Q: Two sequences to begin with. The target is a putative periplasmic or secreted lipoprotein from bacteria, possibly one domain of it: MPKRYTSRELIKLAEEYGWELVSVKGDHHNFKHQESRFVVTIVHPQKDVPIGRAVNTVKKIKLEVK
The binder is an antibody Fv, and its starting sequence, HC then LC, is: VH: QVQLQESGPGLVKPSETLSLTCTVSGGSISSKYRFWGWIRQPPGKGLEWIGSISHRGRTYYNPSLKSRVTISVDTSKNQFSLKMNSMTAADTAVYYCARQQAIVSEDENVIKSFYINYWGQGTLVTVSS VL: QSALTQPPSVSGAPGQRVAISCTGSSADILNGDFIHWYQQLPRTAPKLLIYGNYIWSSGVPDRFSGSQSGTSASLVITGLQPEDEADYFCQSFEIKDFVNVFGTGTKVTVL

Co-folded model of the target and the binder:
């Protein structure tokens, strides 16, 4: 079973990898990184992020998607 | 990892000009969404924003200090600087350089806020004869 | 005339809950705006603690939390620890005049 994430855990991971908050719309928190073309959007608060979204978000945070 | 280091004199005579430089390492000063700021703190007192310079070189100043403050950037040295004219004893403070991260509107046309995610160590500037 | 007012001091015993208010004037930018919080340990530079009202900066313990409502924001420390003894500052941004505004500061004392 893939690891399940809370939104707090995803935000913590994003900050550890150097992502910075650049905008917020409602509960959608948008992060950018200088070495990535992607925007990482994290809905916060969210106790249980859907597994598919979490897996894709983690890959972007870790710079494993080009 | 971004690091900020203030440098400059710790003692300034009344009426003279303060000149401080902040050296940025671990990241480019020209980075998008980033502003470079100066904040001061008189001993035992609160924080006061002095001014900031954008990644494109545009300057913004605290209205109470604007007439005697100049902030500039030297991208070739990865540095930004503060000059403050006509120093008085009331200007005695710890001076911090800082990196500010902008929070913008969805269309990126409006800056909604800034937070300071990196601070220099601070340098005490004393104004005394 | 933007201002952010904080209580000068709050105190609590280890393990207790303390709250620090940050209140703007009626003309203040707090309503709908972002409040950020900084911790300043004795004889050190401030460091970012909470940004965007309630988002933790890297390395910040879960016992810190932030909230914002109307013209007021709050920083809460649950399970107070001796190392939390510090000065705490809120900060906002006045969009119209491009002014960074710091709160008056709160000293937290751990008894």
């Amino acid at each position: 079973m893939p690891k399940r994430y809370t939104s707090r855990e995803l935000i913590k991971l994003a900050e550890e990898y150097g992502w910075e908050l650049v905008s917020v719309k409602g509960d959608h928190h948008n992060f950018k990184h200088q070495e990535s073309r992607f925007v990482v959007t994290i809905v916060h608060p969210q106790k249980d992020v859907p597994i598919g979204r979490a897996v894709n978000t983690v890959k972007k945070i870790k710079l494993e998607v080009k | 990892q971004v690091q900020l280091q203030e440098s400059g004199p710790g003692l300034v005579k009344p009426s003279e000009t303060l000149s401080l430089t902040c050296t940025v390492s671990g990241g480019s000063i020209s980075s998008k969404y980033r502003f470079w700021g100066w904040i001061r703190q008189p001993p035992g007192k609160g924080l006061e924003w002095i001014g900031s310079i954008s990644h494109r070189g545009r300057t913004y100043y605290n209205p109470s200090l604007k007439s005697r403050v100049t902030i500039s950037v030297d991208t070739s040295k990865n540095q930004f600087s503060l000059k403050m004219n006509s120093m008085t004893a009331a200007d005695t403070a710890v001076y911090y350089c800082a990196r500010q991260q902008a929070i913008v509107s969805e269309d990126e046309n409006v800056i909604k806020s800034f937070y300071i995610n990196y601070w220099g160590q601070g340098t005490l500037v004393t104004v005394s004869s | 005339q933007s201002a952010l007012t904080q209580p000068p001091s709050v105190s609590g015993a280890p393990g207790q809950r303390v709250a620090i208010s940050c209140t703007g004037s009626s003309a203040d930018i707090l309503n709908g705006d972002f409040i950020h919080w900084y911790q300043q340990l004795p004889r050190t530079a401030p460091k970012l603690l909470i940004y965007g009202n309630y988002i933790w900066s890297s390395g910040v313990p879960d016992r810190f939390s932030g909230s914002q409502s109307g013209t007021s924001a709050s920083l809460v420390i649950t399970g107070l620890q001796p190392e939390d003894e510090a000065d705490y500052f809120c900060q906002s941004f006045e969009i119209k005049d491009f002014v960074n505004v710091f709160g008056t500061g709160t000293k937290v004392t751990v008894l």
Where does the antibody sit on the target?

A: On a patch made of a helix, neighbouring strands and nearby loops. The helix contributes R8, I11, K12, E15 and E16. The strands contribute E20 to K25, then H29, F31 and K32, and the loops add G18, H33, Q34 and H44. So the surface has an acidic corner (E15, E20), basic spots (R8, K25, K32) and a greasy strip (L21, V22, V24). HC lies mostly along the strands: in CDR-H3, the backbone of V104 pairs with that of V22, I103 and Y115 cover L21, and E106 and E108 face K25 and K32. LC covers the helix and H29. Residues are numbered sequentially along each chain.

Q: How much of this is measured?

A: None of it. The structures and the outcomes are all computed, and whether any of these designs really binds is unknown.

Q: The first round is LC S57T. S57 is in CDR-L2 and only grazes the target's E15. What does an extra methyl group do there?

A: The mutant scores level with the starting design, so S57 stays. T57 grazes E15 just as S57 did. The two side chains are both small and polar, which probably explains why so little changes.

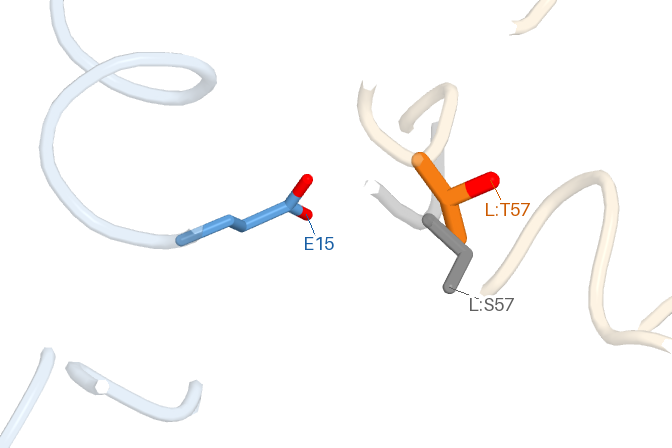
LC S57T beside the target's E15, with the old side chain in gray, the new one in orange and the target residue in blue. In every panel, a dashed line is a polar contact in that particular model; the description keeps to bonds found in a majority of the models.

Q: Next is LC I55L, also in CDR-L2. I55 packs against the target's H29. Does moving the branch point of a greasy side chain matter?

A: It does: the mutant is a better predicted binder, and L55 enters the working design. L55 still packs against H29 and now also reaches I11 and L21. Leucine is the same size and just as greasy, so the likely gain is its different shape, which lets it cover more of the nonpolar surface.

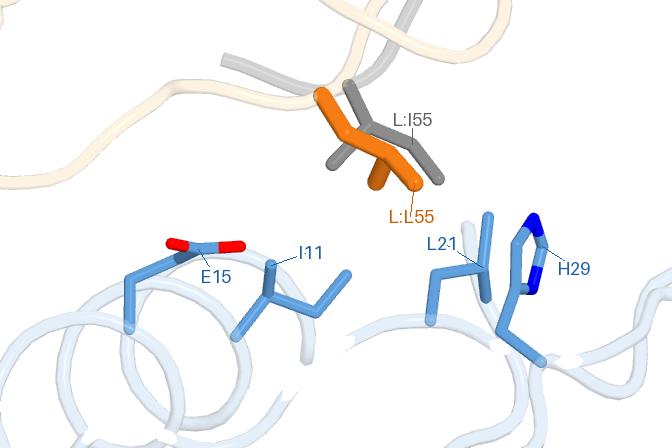
LC I55L with the target's I11, E15, L21 and H29.

Q: Now to CDR-H1 and HC R34Y. What is R34 doing in the working design?

A: It forms a salt bridge with the target's E20 and packs on the target's Q34. With tyrosine there, the design comes out far behind in the prediction, so R34 is kept. Y34 does hydrogen-bond to and pack on both E20 and Q34. But the salt bridge is gone, and so are two contacts elsewhere: HC Y33 on V22, and HC E108 with K32. The likely reason is charge, since a neutral tyrosine can't replace arginine's attraction to an acid.

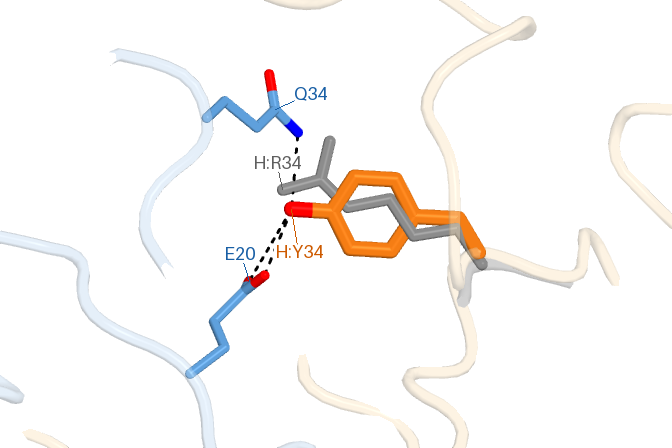
HC R34Y with the target's E20 and Q34.

Q: HC Y115R puts a positive charge in CDR-H3. Y115 packs on L21, and its side chain hydrogen-bonds to L21's backbone. Is the swap tolerated?

A: It is tolerated but brings no gain: the mutant scores about the same, and Y115 stays. R115 keeps the hydrogen bond to L21's backbone but not the packing. HC N117 also loses its hydrogen bond to E20, and LC L55 its packing on L21. The contacts alone would suggest a poorer result, so they don't fully explain the tie.

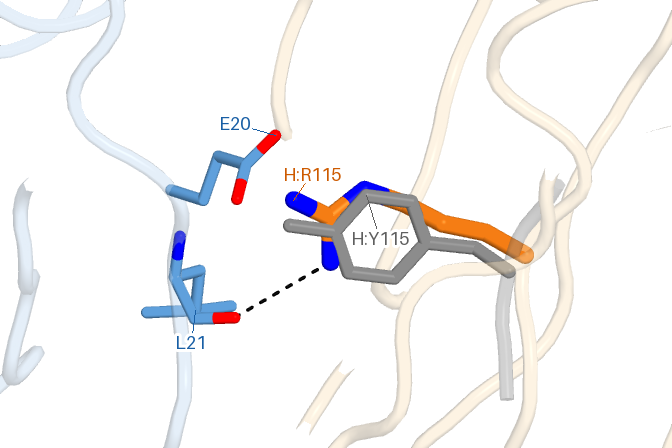
HC Y115R with the target's E20 and L21.

Q: The next round trims two greasy side chains together, HC I103V and LC L55A. I103 packs on L21, while L55 covers I11, L21 and H29. How does the pair fare?

A: Far below the working design, which stays unchanged. The model doesn't place either new side chain with confidence, so there are no new contacts to read. Both mutations remove nonpolar bulk beside L21, and that loss is a plausible cause. The round can't say which of the two matters more.

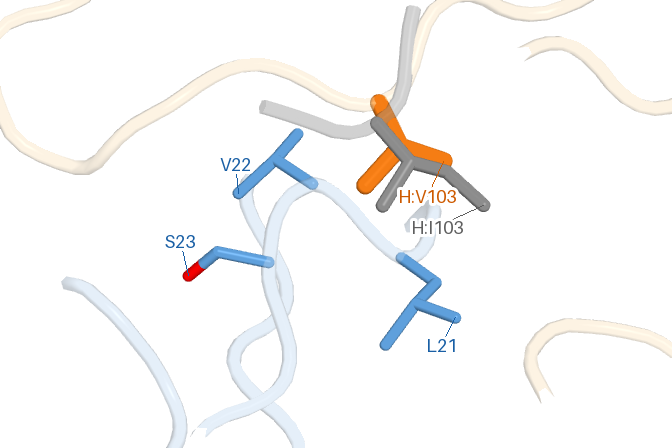
HC I103V, one of the round's two mutations, with the target's L21, V22 and S23.

Q: Another pair, this time all in LC: F34L in CDR-L1 and S58G in CDR-L2. F34 packs on V24 and S58 packs on E15. Can both be made simpler?

A: Not together, it seems: the double mutant is a poorer predicted binder, and both residues stay as they were. L34 has no lasting contact with the target. G58 hydrogen-bonds to E15 through its backbone. Elsewhere, HC I103 picks up S23, but LC Y54 loses its hydrogen bond to H29. Losing the aromatic ring over V24 may be part of the cost, though the two mutations aren't separated.

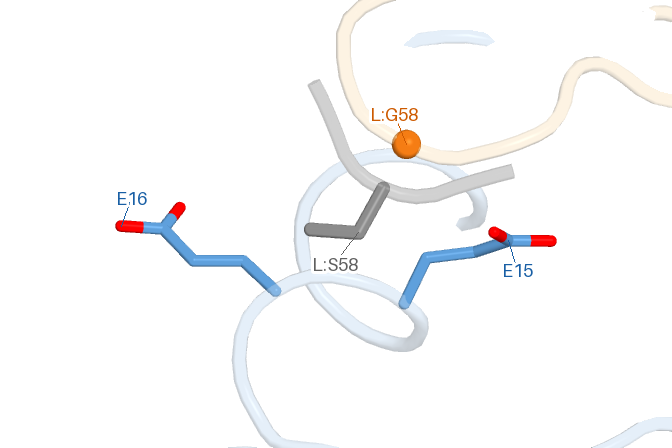
LC S58G, one of the round's two mutations, with the target's E15 and E16.

Q: What about LC Y51L? Y51 is a framework residue, but it hydrogen-bonds to E15 and packs on both E15 and L21.

A: The leucine version scores far below the working design, and Y51 stays. L51 still packs on L21 but has lost both contacts with E15. LC L55 also lets go of I11 and L21. Two small gains, HC I103 on S23 and a backbone hydrogen bond from LC S58 to E15, don't make up for it. Leucine has no hydroxyl to offer the acid, which is probably a large part of the penalty.

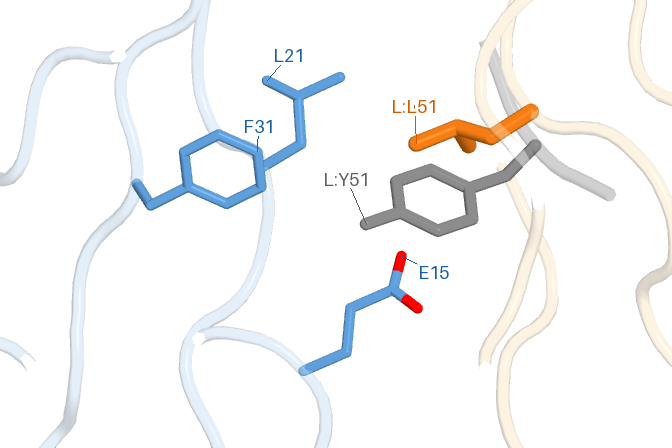
LC Y51L with the target's E15, L21 and F31.

Q: Back in CDR-H3, HC N117R swaps a neutral side chain for a long, positive one. N117 hydrogen-bonds to E20. What does arginine do in its place?

A: The mutant comes out far ahead in the prediction, and R117 joins the working design. It forms salt bridges with both E15 and E20, and HC Y115 now hydrogen-bonds to and packs on E20 as well. There are costs: HC R34 gives up its salt bridge with E20, LC D62 loses one with K12, and HC K32 ends up near the target's K32, which has the same charge. A positive side chain between two acids is the likely source of the gain.

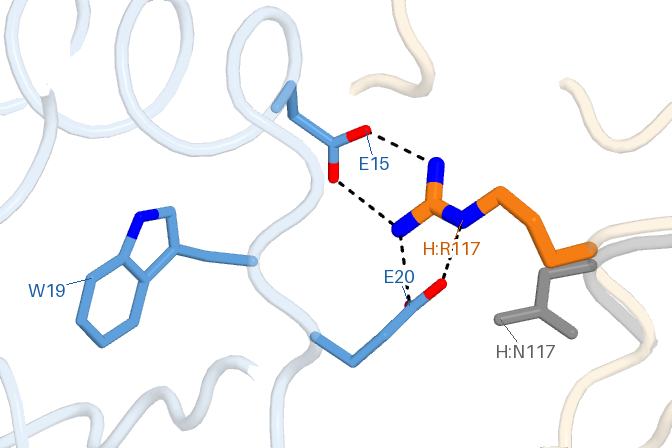
HC N117R with the target's E15, W19 and E20.

Q: LC L30G, in CDR-L1, removes a whole side chain. Does L30 touch the target at all?

A: Not in any lasting way, and neither does G30. The mutant ranks level with the working design, so L30 stays. One contact elsewhere disappears, LC L55 on H29, with no visible effect on the outcome. A residue that doesn't meet the target has little to lose there.

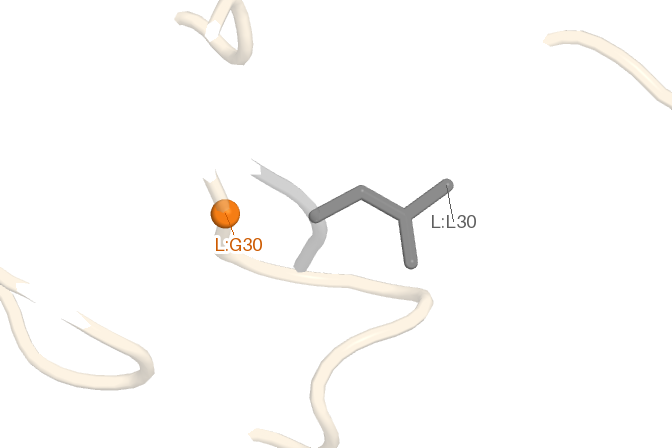
LC L30G, with no target residue close enough to be drawn.

Q: The next round has two mutations, HC Q101S and LC Y51L. Q101 packs on E20, and Y51 has the same contacts with E15 and L21 as before. Does the new R117 make leucine at position 51 any easier to accept?

A: There is no sign of that: the double mutant is a far poorer predicted binder, and both residues stay. S101 hydrogen-bonds to E20, while L51 again packs only on L21. HC R34 regains its salt bridge with E20 and LC D62 packs on R8, but HC Y115 loses both its contacts with E20. Y51L alone was just as costly in the earlier background, so it may well account for much of this drop. The share due to Q101S is unknown.

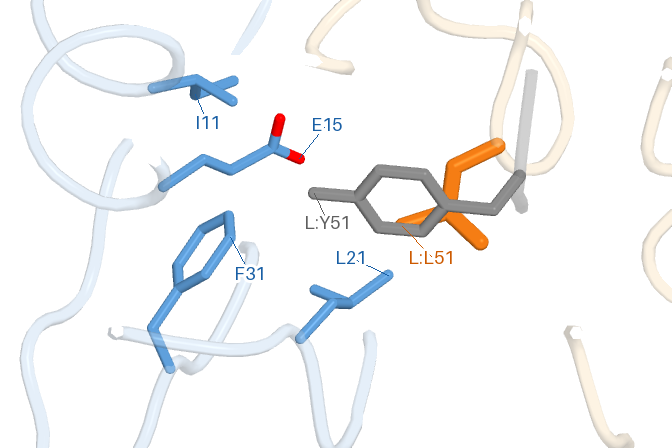
LC Y51L, one of the round's two mutations, with the target's I11, E15, L21 and F31.

Q: HC R34Y comes up again. This time R34 only packs on the target's Q34, because its salt bridge with E20 went when R117 arrived. Is the result different?

A: Yes, the mutant now scores about the same as the working design, though R34 is kept. Y34 packs on Q34 just as R34 did. LC D62 regains its salt bridge with K12, and the two lysines numbered 32 are no longer crowded together. With R117 already serving E20, the charge at position 34 probably has less to do.

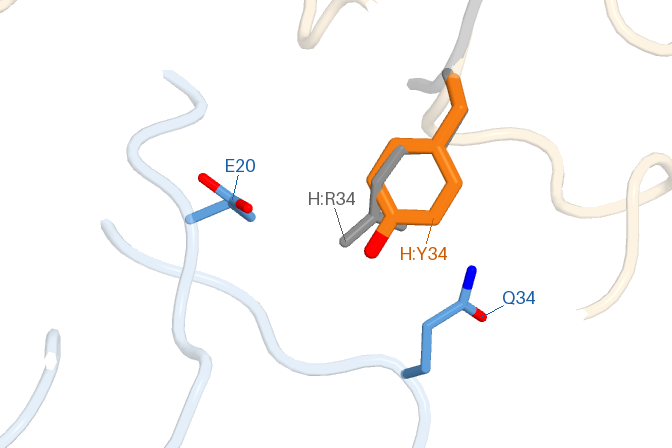
HC R34Y, in the design that carries R117, with the target's E20 and Q34.

Q: LC Y51E tests an acid where the tyrosine hydrogen-bonds to E15 and packs on E15 and L21. What happens?

A: The mutant falls far behind in the prediction, and Y51 stays again. E51 makes no favourable contact and sits close to E15, another acid. HC E108 loses its salt bridge with K32, and HC Y115 its hydrogen bond to E20. Restored salt bridges from HC R34 to E20 and LC D62 to K12 don't rescue it. Repulsion between two negative charges, on top of the lost tyrosine contacts, is the likely reason.

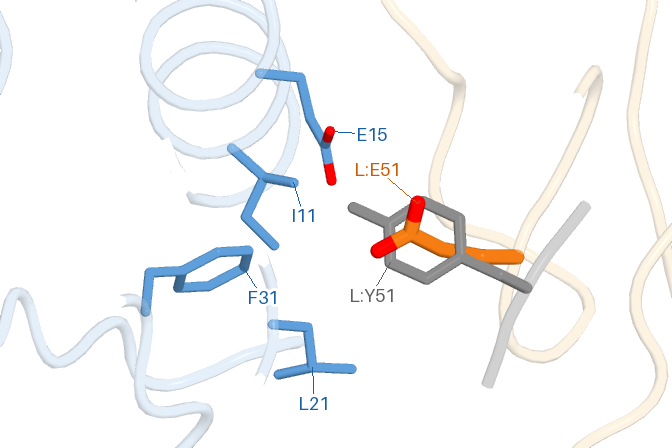
LC Y51E with the target's I11, E15, L21 and F31.

Q: Then a pair across the chains, HC S105D and LC Y54K. S105 only grazes S23, while Y54 hydrogen-bonds to H29 and packs on H29 and H44. Do these move the score?

A: Hardly: the double mutant comes out even with the working design, so neither mutation is carried forward. D105 still just grazes S23. K54 keeps its packing on H44 but loses H29. In return, HC R99 packs on E20, HC R117 packs on E15, and the backbone of LC V60 hydrogen-bonds to R8. Those gains may offset the loss at H29, but a tie between two joined mutations could also hide opposite effects.

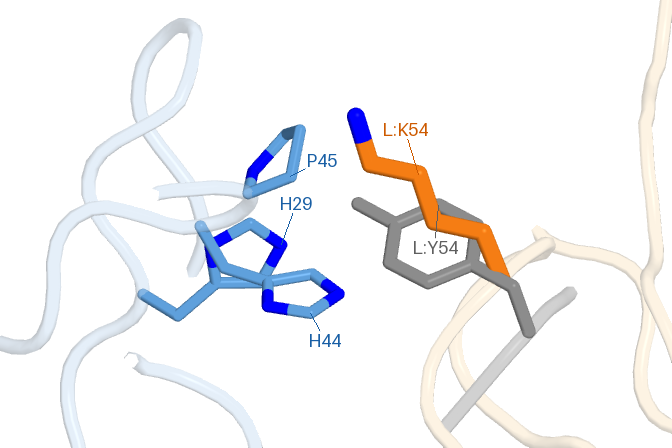
LC Y54K, one of the round's two mutations, with the target's H29, H44 and P45.

Q: In CDR-H1, HC S30V and HC S31Y come together. S30 has no lasting contact and S31 only grazes the target's Q34. Is there anything to gain from larger side chains here?

A: There is: the pair scores above the working design, and both mutations are carried forward. Y31 packs on Q34, and the backbone of V30 hydrogen-bonds to Q34. Elsewhere, HC R99 packs on E20, HC R117 on E15 and LC L55 on H44, while HC R34 leaves Q34 and L55 leaves L21. The larger, aromatic Y31 probably covers Q34 better than a serine can, but the round doesn't show how the credit divides.

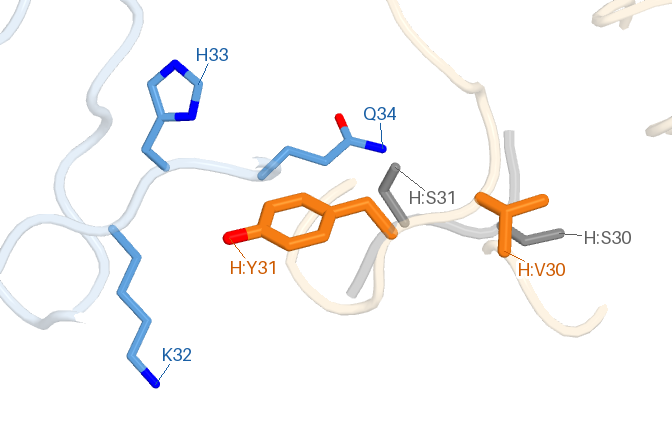
HC S30V and HC S31Y with the target's K32, H33 and Q34.

Q: And HC S28H with HC A102Y? The backbone of S28 hydrogen-bonds to the target's Q34, and A102, in CDR-H3, grazes L21 and V22.

A: This pair is a poorer predicted binder, and the working design keeps S28 and A102. H28 has no lasting contact, and Y102 grazes L21 and V22 no more closely than alanine did. V30 loses its backbone hydrogen bond to Q34, HC Y33 leaves V22 and HC R99 leaves E20, while LC L55 regains I11 and L21. The added bulk may disturb the loops around it, but the two mutations can't be told apart.

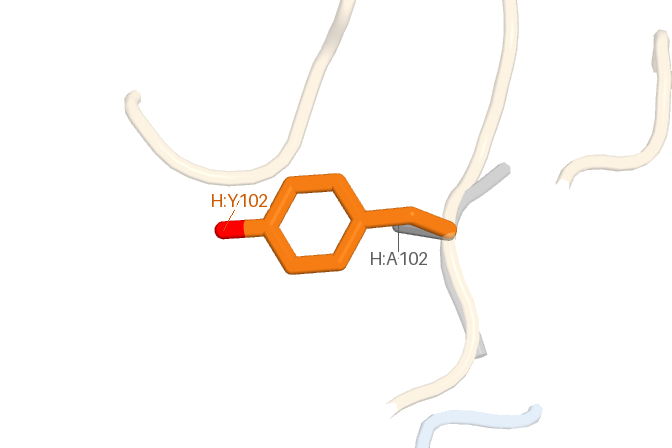
HC A102Y, one of the round's two mutations, with no target residue close enough to be drawn.

Q: That is the last round. Which design stands at the end?

A: The one with HC S30V, S31Y and N117R plus LC I55L. It scores far above the starting design, and its interface is modelled with confidence. HC then LC, it reads: VH: QVQLQESGPGLVKPSETLSLTCTVSGGSIVYKYRFWGWIRQPPGKGLEWIGSISHRGRTYYNPSLKSRVTISVDTSKNQFSLKMNSMTAADTAVYYCARQQAIVSEDENVIKSFYIRYWGQGTLVTVSS VL: QSALTQPPSVSGAPGQRVAISCTGSSADILNGDFIHWYQQLPRTAPKLLIYGNYLWSSGVPDRFSGSQSGTSASLVITGLQPEDEADYFCQSFEIKDFVNVFGTGTKVTVL

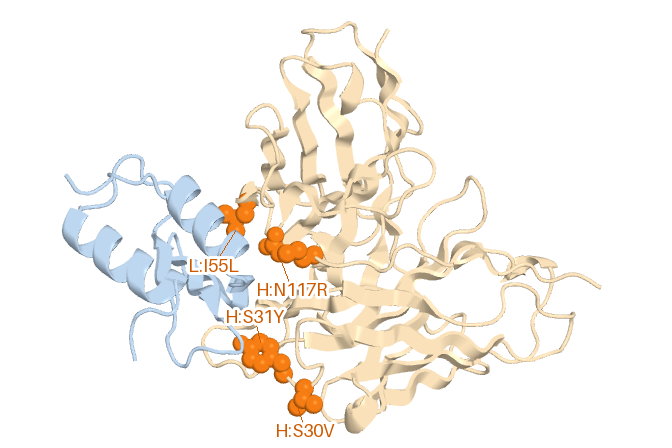
The whole final complex, with the target in pale blue, the binder in pale orange and the side chains that differ from the start as orange spheres.

Q: So what does this target want from a binder?

A: The predictions favor matching its acidic corner first. At HC 117, a long positive side chain that reaches E15 and E20 gives the largest gain. HC R34 matters while it holds E20, and becomes replaceable by tyrosine once R117 is there.

At LC 51, they favor a tyrosine, which both hydrogen-bonds to E15 and packs on L21. Leucine and glutamate both cost a great deal, so avoid a purely greasy side chain there, and above all an acid facing E15.

Along the greasy strip, leucine at LC 55 is preferred to isoleucine. Trimming it to alanine along with HC I103 is costly, as is simplifying LC F34 and S58 together, though neither pair shows which residue matters more. Near the target's Q34, valine and tyrosine at HC 30 and 31 help as a pair, while the bulkier pair at HC 28 and 102 hurts.

Other places are forgiving: LC 57 accepts threonine, LC 30 accepts glycine, and HC 115 accepted arginine before R117 was present. The acids at HC 106 and 108 suit K25 and K32 on charge, but no round mutates them, so their importance remains an expectation.